A tryptophan on a loop, with a glutamate two residues before it and an aspartate two residues after, marked the site studied here. It belonged to the target, a resolvase/invertase-type recombinase catalytic domain-containing protein from Oscillospiraceae. The binder was an antibody Fv.

Target sequence: MSATSLPRKRGERMAAPKRVWLYGRIDRGGTNQVLDCQMEYLRCWAKEQGWVIAGETREIRSGISPDRPGLRDVTQAAAEGWMDAVVIKSMTRLCRNYLDTYAYINRLQELGVSLVSIKDQAILTAFTICL

Starting heavy-chain and light-chain sequences: VH: EVQLVQSGAEVKKPGASVKVSCKASGYTFDEYMMHWVRQAPGQGLEWIGGILPESGMTIYRRKFQGRVTMTADTSTSTVYMELSSLRSEDTAVYYCARSNKLRLDYWGQGTLVTVSS VL: DVQVTQSPSSLSASVGDRVTITCRSSQWLLARRGRQLLSWYLHKPGKAPQLLIYEASNRASGVPDRFSGSGSGTDFTLTISSLQPEDFATYYCMQSFGPAWTFGQGTKVEIK

The predicted pose of the binder on its target:
């Protein structure tokens, strides 16, 4: 169990729940049933964290190219200010190429939106609490 | 100059559908979400939902889910809102409005939709 | 859904009066980068609504200096420092924290 998610200073986002955008993707050849499972996993995780789901984007598409409809929707919603974070199951849900994934994370950060990767966040949370 | 011009008034019977259009000009259509807001007689403003024009991604208020469909035609810079299974309670002025950083900065002139038996 | 409640529902005032309208949210409206996701609109019968204030305190382009907004968290205020004849209208706050956007019930400002 994480030690704490310490509240931030008054006048910031401390009291408001985190607004999250769920993003799910499976490769071509997958089914809507498989993607439904991924999306439900994300919903359950967000609810357990007390986060507000501002929106969801899902697609059955290759992760080879970062230029795809689902990510363009997420980027536009981020630019409009709909969410504080994008939530994905694991980093491979974003892009298969590490450099493309890093570039997209930087684009989100430029828009003031963080990335939460549940598999990677669990590892990061463990390292974070060691401080 | 940003302008949103809506289609004209409509009179419908209960159970019918209505489709209202909103033509945008004076800005890059694909860069902003478009929203629909209505006001029934004697009532306040009520948000219905919004659409990202390029992809057609929509967000609807739950009470309208299943009855409302929003679409966009980027070649004509026009968004549409269709409301089905109309009831007398749907009598209202319907506005389109552009959002900019989560505020509705430009509004259409409104379209009166009257549902009467 | 996040609810916003305005007070008062209506008021009577004279030209030159200071008018204060409050809006209370069922939860905090503070988003990333310190943004308070509360806006104010003016609506006259037969006309489109007009944005007055965004992010709690910023005047929209072309809005006179007599209009000001303040507040944070759950409590927000619209102030008209010296009411003018064209200001008799209904005023709405709106929260855009989401996911559904909601307006207050409106405050009708009438001539006394």
């Amino acid at each position: 169990m994480s030690a704490t998610s310490l509240p931030r200073k008054r006048g910031e986002r401390m009291a408001a729940p985190k607004r999250v955008w769920l993003y799910g993707r499976i490769d071509r050849g997958g089914t809507n049933q498989v993607l439904d499972c991924q999306m439900e996993y994300l919903r359950c995780w967000a609810k357990e964290q007390g986060w507000v789901i501002a929106g969801e984007t899902r697609e059955i598409r290759s992760g080879i190219s970062p230029d795809r409809p689902g990510l363009r929707d997420v980027t536009q919603a981020a630019a409009e200010g709909w969410m504080d974070a994008v939530v994905i199951k694991s980093m491979t849900r974003l892009c298969r190429n590490y450099l493309d994934t890093y570039a997209y994370i930087n684009r989100l950060q430029e828009l003031g939106v963080s990335l939460v990767s549940i598999k990677d966040q669990a590892i990061l949370t463990a390292f974070t609490i060691c401080l | 100059e940003v302008q949103l011009v809506q289609s004209g008034a409509e009179v419908k019977k209960p159970g019918a559908s209505v489709k209202v259009s909103c033509k945008a000009s004076g800005y890059t259509f694909d860069e902003y979400m478009m929203h629909w807001v209505r006001q029934a007689p004697g009532q306040g403003l009520e948000w219905i939902g919004g659409i990202l024009p390029e992809s057609g991604m929509t967000i609807y208020r739950r009470k309208f889910q299943g009855r409302v469909t929003m679409t966009a035609d980027t070649s004509t810079s026009t968004v549409y809102m269709e409301l089905s299974s109309l009831r007398s309670e749907d009598t209202a002025v319907y506005y389109c409005a552009r959002s900019n950083k989560l505020r509705l900065d430009y509004w259409g002139q409104g379209t009166l939709v009257t549902v009467s038996s | 859904d996040v609810q916003v409640t305005q007070s008062p529902s209506s008021l009577s005032a004279s030209v030159g009066d200071r008018v204060t309208i409050t809006c209370r949210s069922s939860q905090w409206l503070l988003a990333r980068r310190g943004r308070q996701l509360l806006s104010w609109y003016l609506h006259k019968p037969g006309k489109a609504p007009q944005l007055l204030i965004y992010e709690a305190s910023n005047r929209a382009s072309g809005v006179p200096d007599r209009f000001s907004g303040s507040g944070s968290g759950t409590d927000f205020t619209l102030t008209i420092s010296s009411l003018q004849p064209e200001d008799f209208a209904t005023y709405y706050c709106m929260q855009s924290f989401g996911p559904a956007w909601t307006f207050g019930q409106g405050t009708k400002v009438e001539i006394k």

All structures and binding outcomes described here came from computation, and none was measured. Residues are numbered sequentially along each chain, not by an antibody scheme. Each mutant was compared with the parent sequence, meaning the best design up to that point.

In the starting model, target W82 was surrounded by heavy-chain M33, H35, I59 and L102 and light-chain W101. CDR-H3 formed hydrogen bonds with target E80, while CDR-L1 reached target A15, A16, D84 and G112.

## Heavy-chain K101Y

Heavy-chain K101, in CDR-H3, hydrogen-bonded to the backbone of target A79 and used its own backbone to bond to target E80. The sequence containing K101Y was predicted to bind the target more loosely. No reliable pose emerged for the mutant, but a rigid ring may have been unable to follow the flexible lysine's path to A79. The lysine was kept.

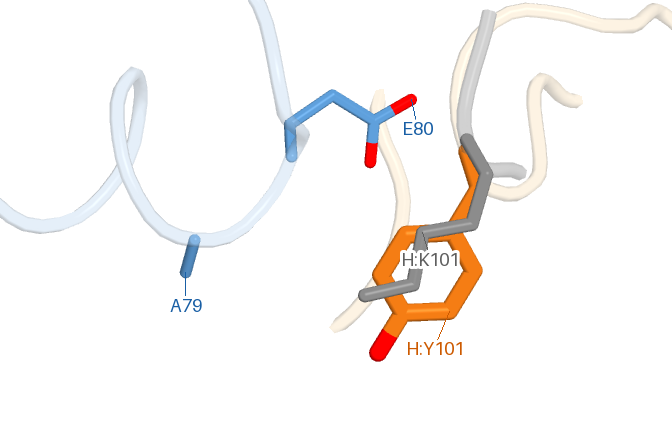
Heavy-chain K101Y beside target A79 and E80, with the old side chain in gray, the new one in orange and target residues in blue. Only one of the repeated predictions is pictured each time, with dashes for its possible hydrogen bonds; only those that persist from model to model count as bonds in the text.

## Heavy-chain S99Y

Also in CDR-H3, heavy-chain S99 offered its small hydroxyl group to target E80 in a hydrogen bond. For S99Y, the predicted call was reduced binding. The mutant could not be placed with confidence. Tyrosine has a hydroxyl too, but holds it much farther from the backbone, so it probably could not make the same bond without crowding its neighbors. Serine stayed.

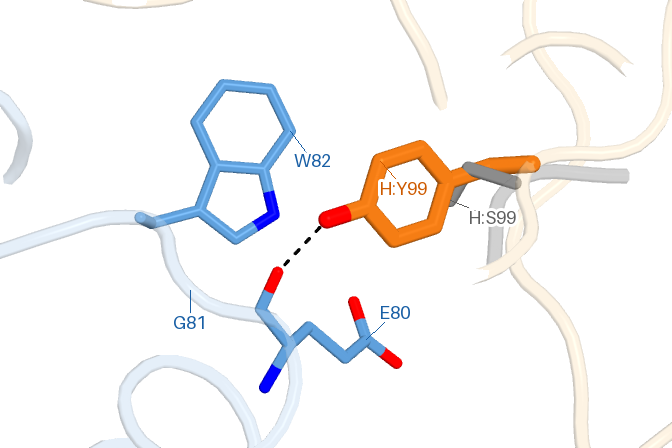
Heavy-chain S99Y with target E80, G81 and W82.

## Light-chain L30V

Light-chain L30, in CDR-L1, only grazed target A16. Where L30V was made, the binder's predicted affinity slipped. The resulting pose was uncertain, and so faint a contact did not explain the loss. Valine branches closer to the backbone than leucine and might have altered the shape of the loop. The substitution was dropped.

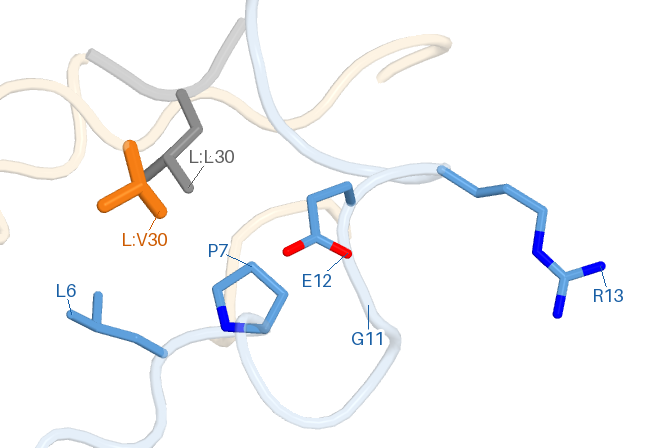
Light-chain L30V with target L6, P7, G11, E12 and R13.

## Light-chain W101Y

Light-chain W101, in CDR-L3, rested against target W82, one tryptophan on another. Introducing W101Y gave a decline in computed binding. The model offered no dependable geometry for the new ring. Although tyrosine is also aromatic, it is smaller and more polar, and it may have covered W82 less well. The parent sequence remained the starting design.

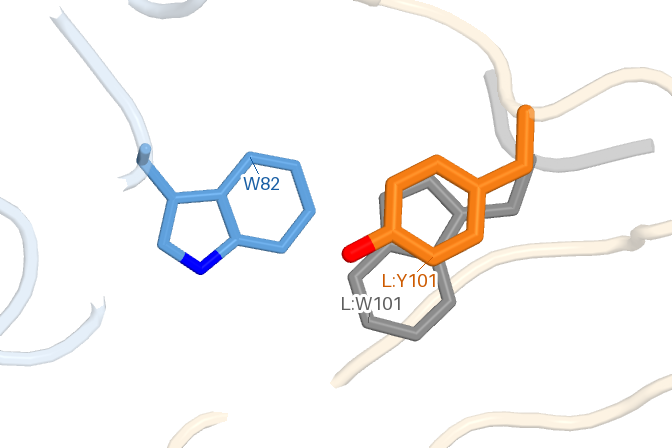
Light-chain W101Y next to target W82.

## Heavy-chain K101N

This mutant put a short, neutral amide in place of heavy-chain K101, the CDR-H3 lysine bonded to target A79 and E80. Bearing the K101N substitution, the binder was expected to bind the target less strongly. Its contacts could not be assigned reliably. Asparagine and tyrosine can both donate hydrogen bonds, so their shared result suggested that lysine's flexible reach or positive charge mattered. K101 was again retained.

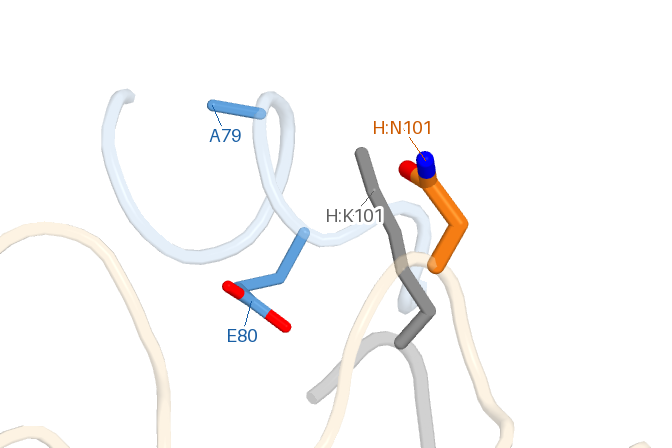
Heavy-chain K101N with target A79 and E80.

## Light-chain R32S

Light-chain R32, in CDR-L1, lay against target D84 and bonded to it through its own backbone. It also formed a hydrogen bond to the backbone of target G112. The sequence containing R32S was predicted to bind the target more tightly.

Serine kept the packing and the backbone bond to D84 and added a side-chain hydrogen bond to it. Arginine might seem the natural partner for an aspartate, but it had formed no salt bridge here, and a short hydroxyl was probably better placed. The gain came even though light-chain R35 now sat near the similarly charged target R19. R32S entered the parent sequence.

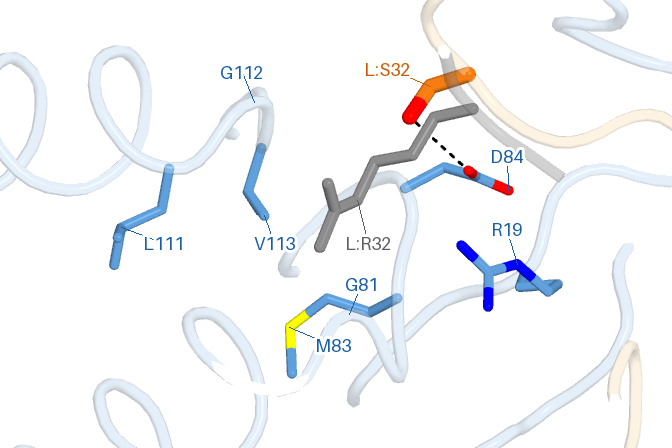
Light-chain R32S among target residues including R19, D84 and G112.

## Light-chain W28F

Light-chain W28, in CDR-L1, lay along target M14, A15 and A16 in the new parent sequence. Where W28F was made, modelled affinity was roughly preserved.

Phenylalanine covered the same stretch, which suggested that the smaller aromatic face was enough. Elsewhere, light-chain R33 gained a hydrogen bond to the backbone of target E110, and light-chain P99 settled against target V52, with no clear net benefit. W28 stayed.

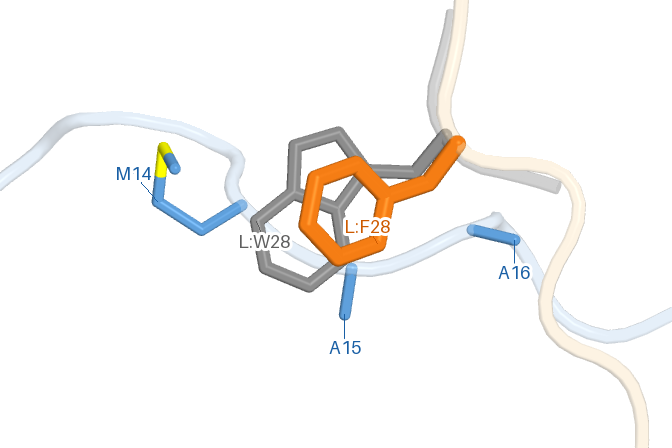
Light-chain W28F along target M14, A15 and A16.

## Heavy-chain L102F

Heavy-chain L102, in CDR-H3, nestled against target G81 and W82. With L102F, predicted binding deteriorated sharply versus the parent sequence. No trustworthy pose was found. Glycine has no side chain, so the leucine lay close to the target's backbone, where there was probably little room for a broad, rigid ring. Leucine was kept.

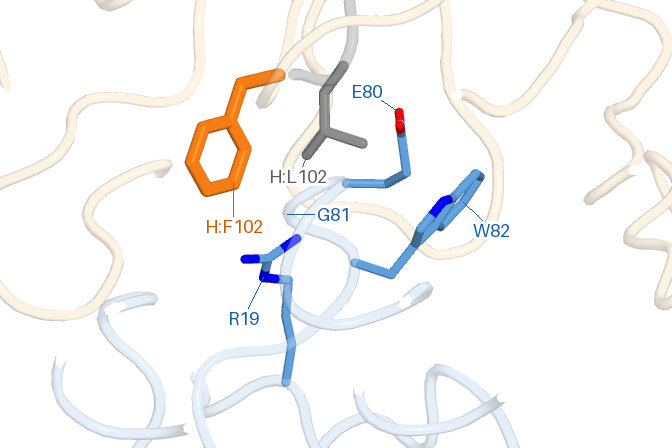
Heavy-chain L102F with target R19, E80, G81 and W82.

## Heavy-chain M33D

Heavy-chain M33, in CDR-H1, was among the side chains enclosing target W82. Introducing M33D brought a steep decline in computed binding. The mutant's placement was unresolved. Aspartate likely removed nonpolar cover from the tryptophan while bringing a negative charge near target E80. The substitution was not carried forward.

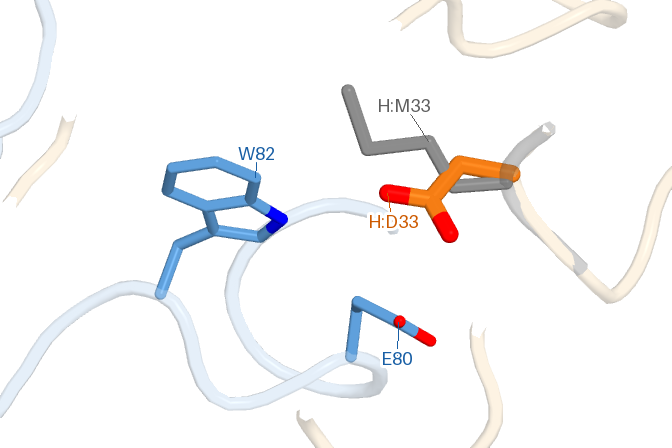
Heavy-chain M33D, laid onto the pose of the parent sequence, with target E80 and W82.

## Light-chain L30Y

Light-chain L30 in CDR-L1, still only brushing target A16, was next exchanged for tyrosine. Bearing L30Y, the binder was predicted to bind the target with about the same strength.

The tyrosine likewise made only glancing contact with A16. Light-chain R33 gained a bond to the backbone of target E110 and light-chain P99 met target V52, but light-chain S32 lost its side-chain bond to target D84. These shifts may have offset one another. Like leucine, and unlike valine, tyrosine is unbranched at its first side-chain carbon, which might have suited the loop. L30 remained.

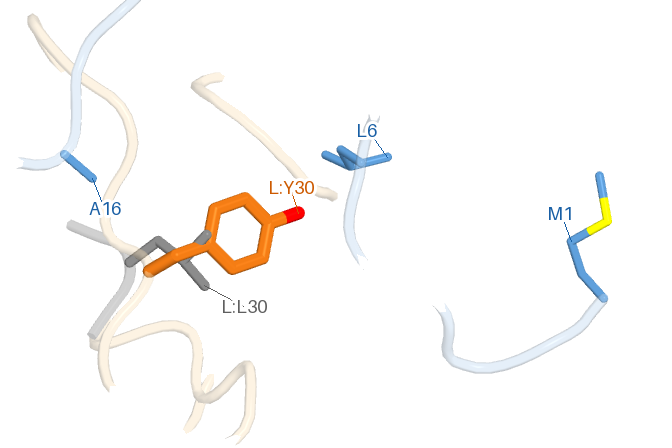
Light-chain L30Y with target M1, L6 and A16.

## Heavy-chain K101H

In the parent sequence, heavy-chain K101 still reached from CDR-H3 to bond with the backbone of target A79. The sequence containing K101H was predicted to bind the target far more loosely. It yielded no reliable pose. Histidine is shorter than lysine and mostly uncharged at neutral pH, so all three replacements were consistent with a need for a long, flexible, positive side chain near target A79 and E80. Lysine stayed.

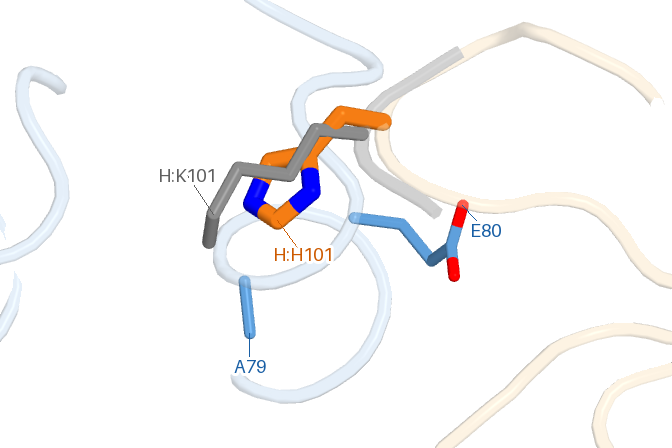
Heavy-chain K101H beside target A79 and E80.

## Light-chain P99N

Light-chain P99, in CDR-L3, made only faint contact with target V52, I53, A54 and W82. For P99N, the predicted call was enhanced binding.

Asparagine hydrogen-bonded to the backbone of target I53 and packed against A54. Proline has no hydrogen-bond donor, so the amide probably turned a loose approach into a specific attachment. Contacts also appeared between heavy-chain M57 and target D73, heavy-chain I59 and target W21, and light-chain L37 and target R19. Meanwhile, heavy-chain S99 lost its bond to target E80, and light-chain R33 lost one to the backbone of target Q109. The parent sequence now carried light-chain R32S+P99N.

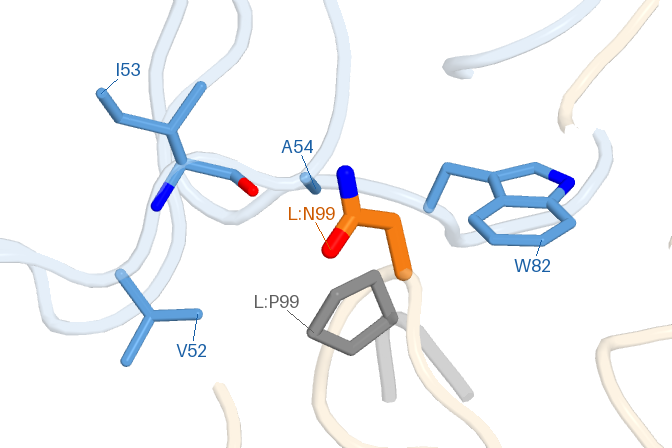
Light-chain P99N with target V52, I53, A54 and W82.

## Light-chain A31Y

Light-chain A31, in CDR-L1, sat just within reach of target R19 and D84. Where A31Y was made, the binder's expected affinity fell a long way. The model could not settle on a pose. A lightly touching residue does not always have free space around it, and tyrosine may have pushed the neighboring light-chain S32 away from D84. Alanine was retained.

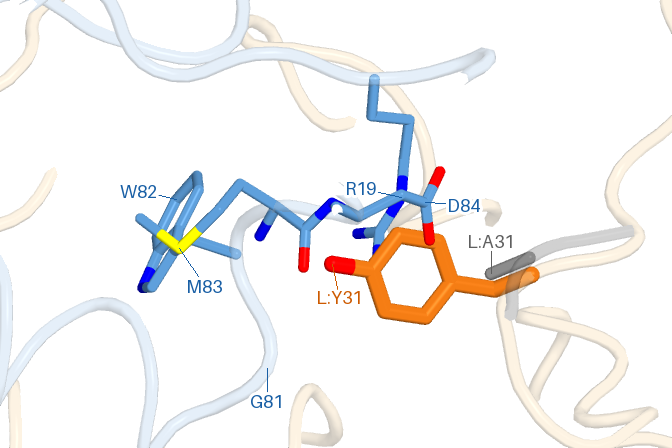
Light-chain A31Y, laid onto the pose of the parent sequence, with target R19 and G81 through D84.

## Heavy-chain M33F

Heavy-chain M33, the CDR-H1 methionine leaning on target W82, was changed to phenylalanine. With M33F, predicted binding improved greatly over the parent sequence.

The ring packed against both target W82 and E80. Heavy-chain S99 regained its hydrogen bond to E80, heavy-chain L102 also closed against E80, and light-chain W28 picked up contact with target M14. Read alongside M33D, this suggested that the position favored nonpolar bulk, with a flat ring filling the space better than a flexible chain. M33F joined the parent sequence.

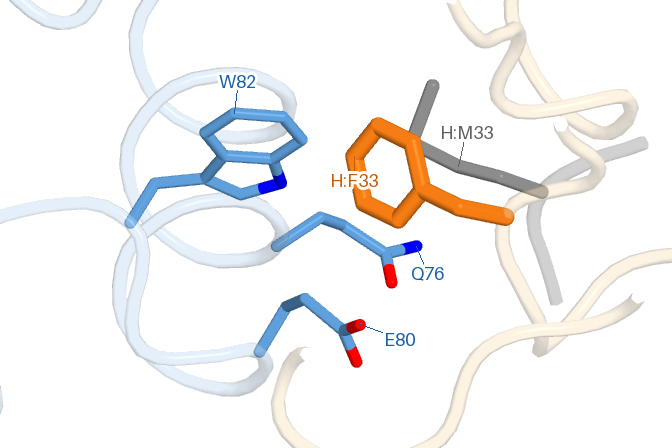
Heavy-chain M33F with target Q76, E80 and W82.

## Light-chain L37D

Light-chain L37, in CDR-L1, rested against target R19. Introducing L37D gave a decline in predicted binding.

The aspartate did form a salt bridge with R19, and light-chain R35 gained packing on target G81 and a hydrogen bond to its backbone. However, the backbone of light-chain F97 lost its bond to R19. The new charge pair may not have repaid that loss, the missing leucine surface and the cost of stripping water from a carboxylate. Leucine was kept.

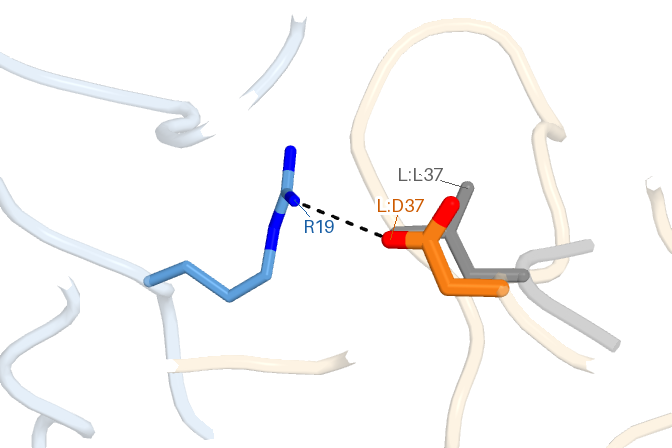
Light-chain L37D beside target R19.

## The resulting design and its interface

The best design overall combined light-chain R32S+P99N with heavy-chain M33F. It was predicted to bind far better than the starting design, and its interface was modelled with confidence.

Final sequences: VH: EVQLVQSGAEVKKPGASVKVSCKASGYTFDEYFMHWVRQAPGQGLEWIGGILPESGMTIYRRKFQGRVTMTADTSTSTVYMELSSLRSEDTAVYYCARSNKLRLDYWGQGTLVTVSS VL: DVQVTQSPSSLSASVGDRVTITCRSSQWLLASRGRQLLSWYLHKPGKAPQLLIYEASNRASGVPDRFSGSGSGTDFTLTISSLQPEDFATYYCMQSFGNAWTFGQGTKVEIK

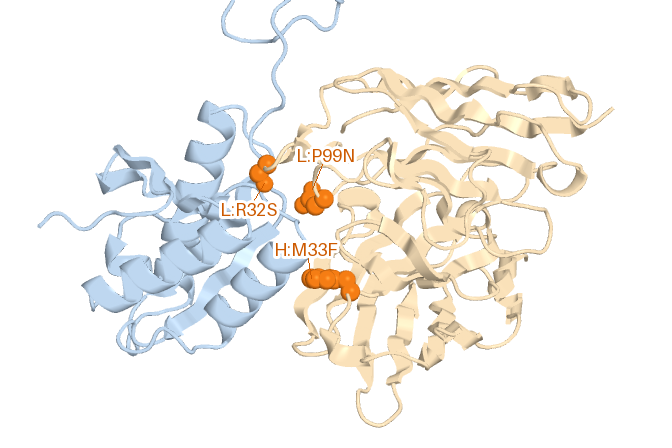
The whole final complex, with the target in pale blue, the binder in pale orange and the side chains that differ from the start as orange spheres.

The predictions favored a close-fitting, largely nonpolar enclosure for target W82, formed by heavy-chain F33, H35, I59 and L102 and light-chain W101. Size had to suit each position: phenylalanine helped at heavy-chain 33 but hurt at heavy-chain 102, and tryptophan outperformed tyrosine at light-chain 101. Beside target A79 and E80, the models preferred a small hydroxyl at heavy-chain 99 and lysine at heavy-chain 101.

Around that core, they favored short polar side chains able to make direct hydrogen bonds, namely light-chain S32 to target D84 and light-chain N99 to the backbone of target I53. Light-chain 28 accepted either tryptophan or phenylalanine, and light-chain 30 accepted leucine or tyrosine but fared worse with valine. The predictions argued against bulky rings at heavy-chain 99 and 102 and light-chain 31, and against aspartate in place of nonpolar packing at heavy-chain 33 or light-chain 37, even where it created a salt bridge.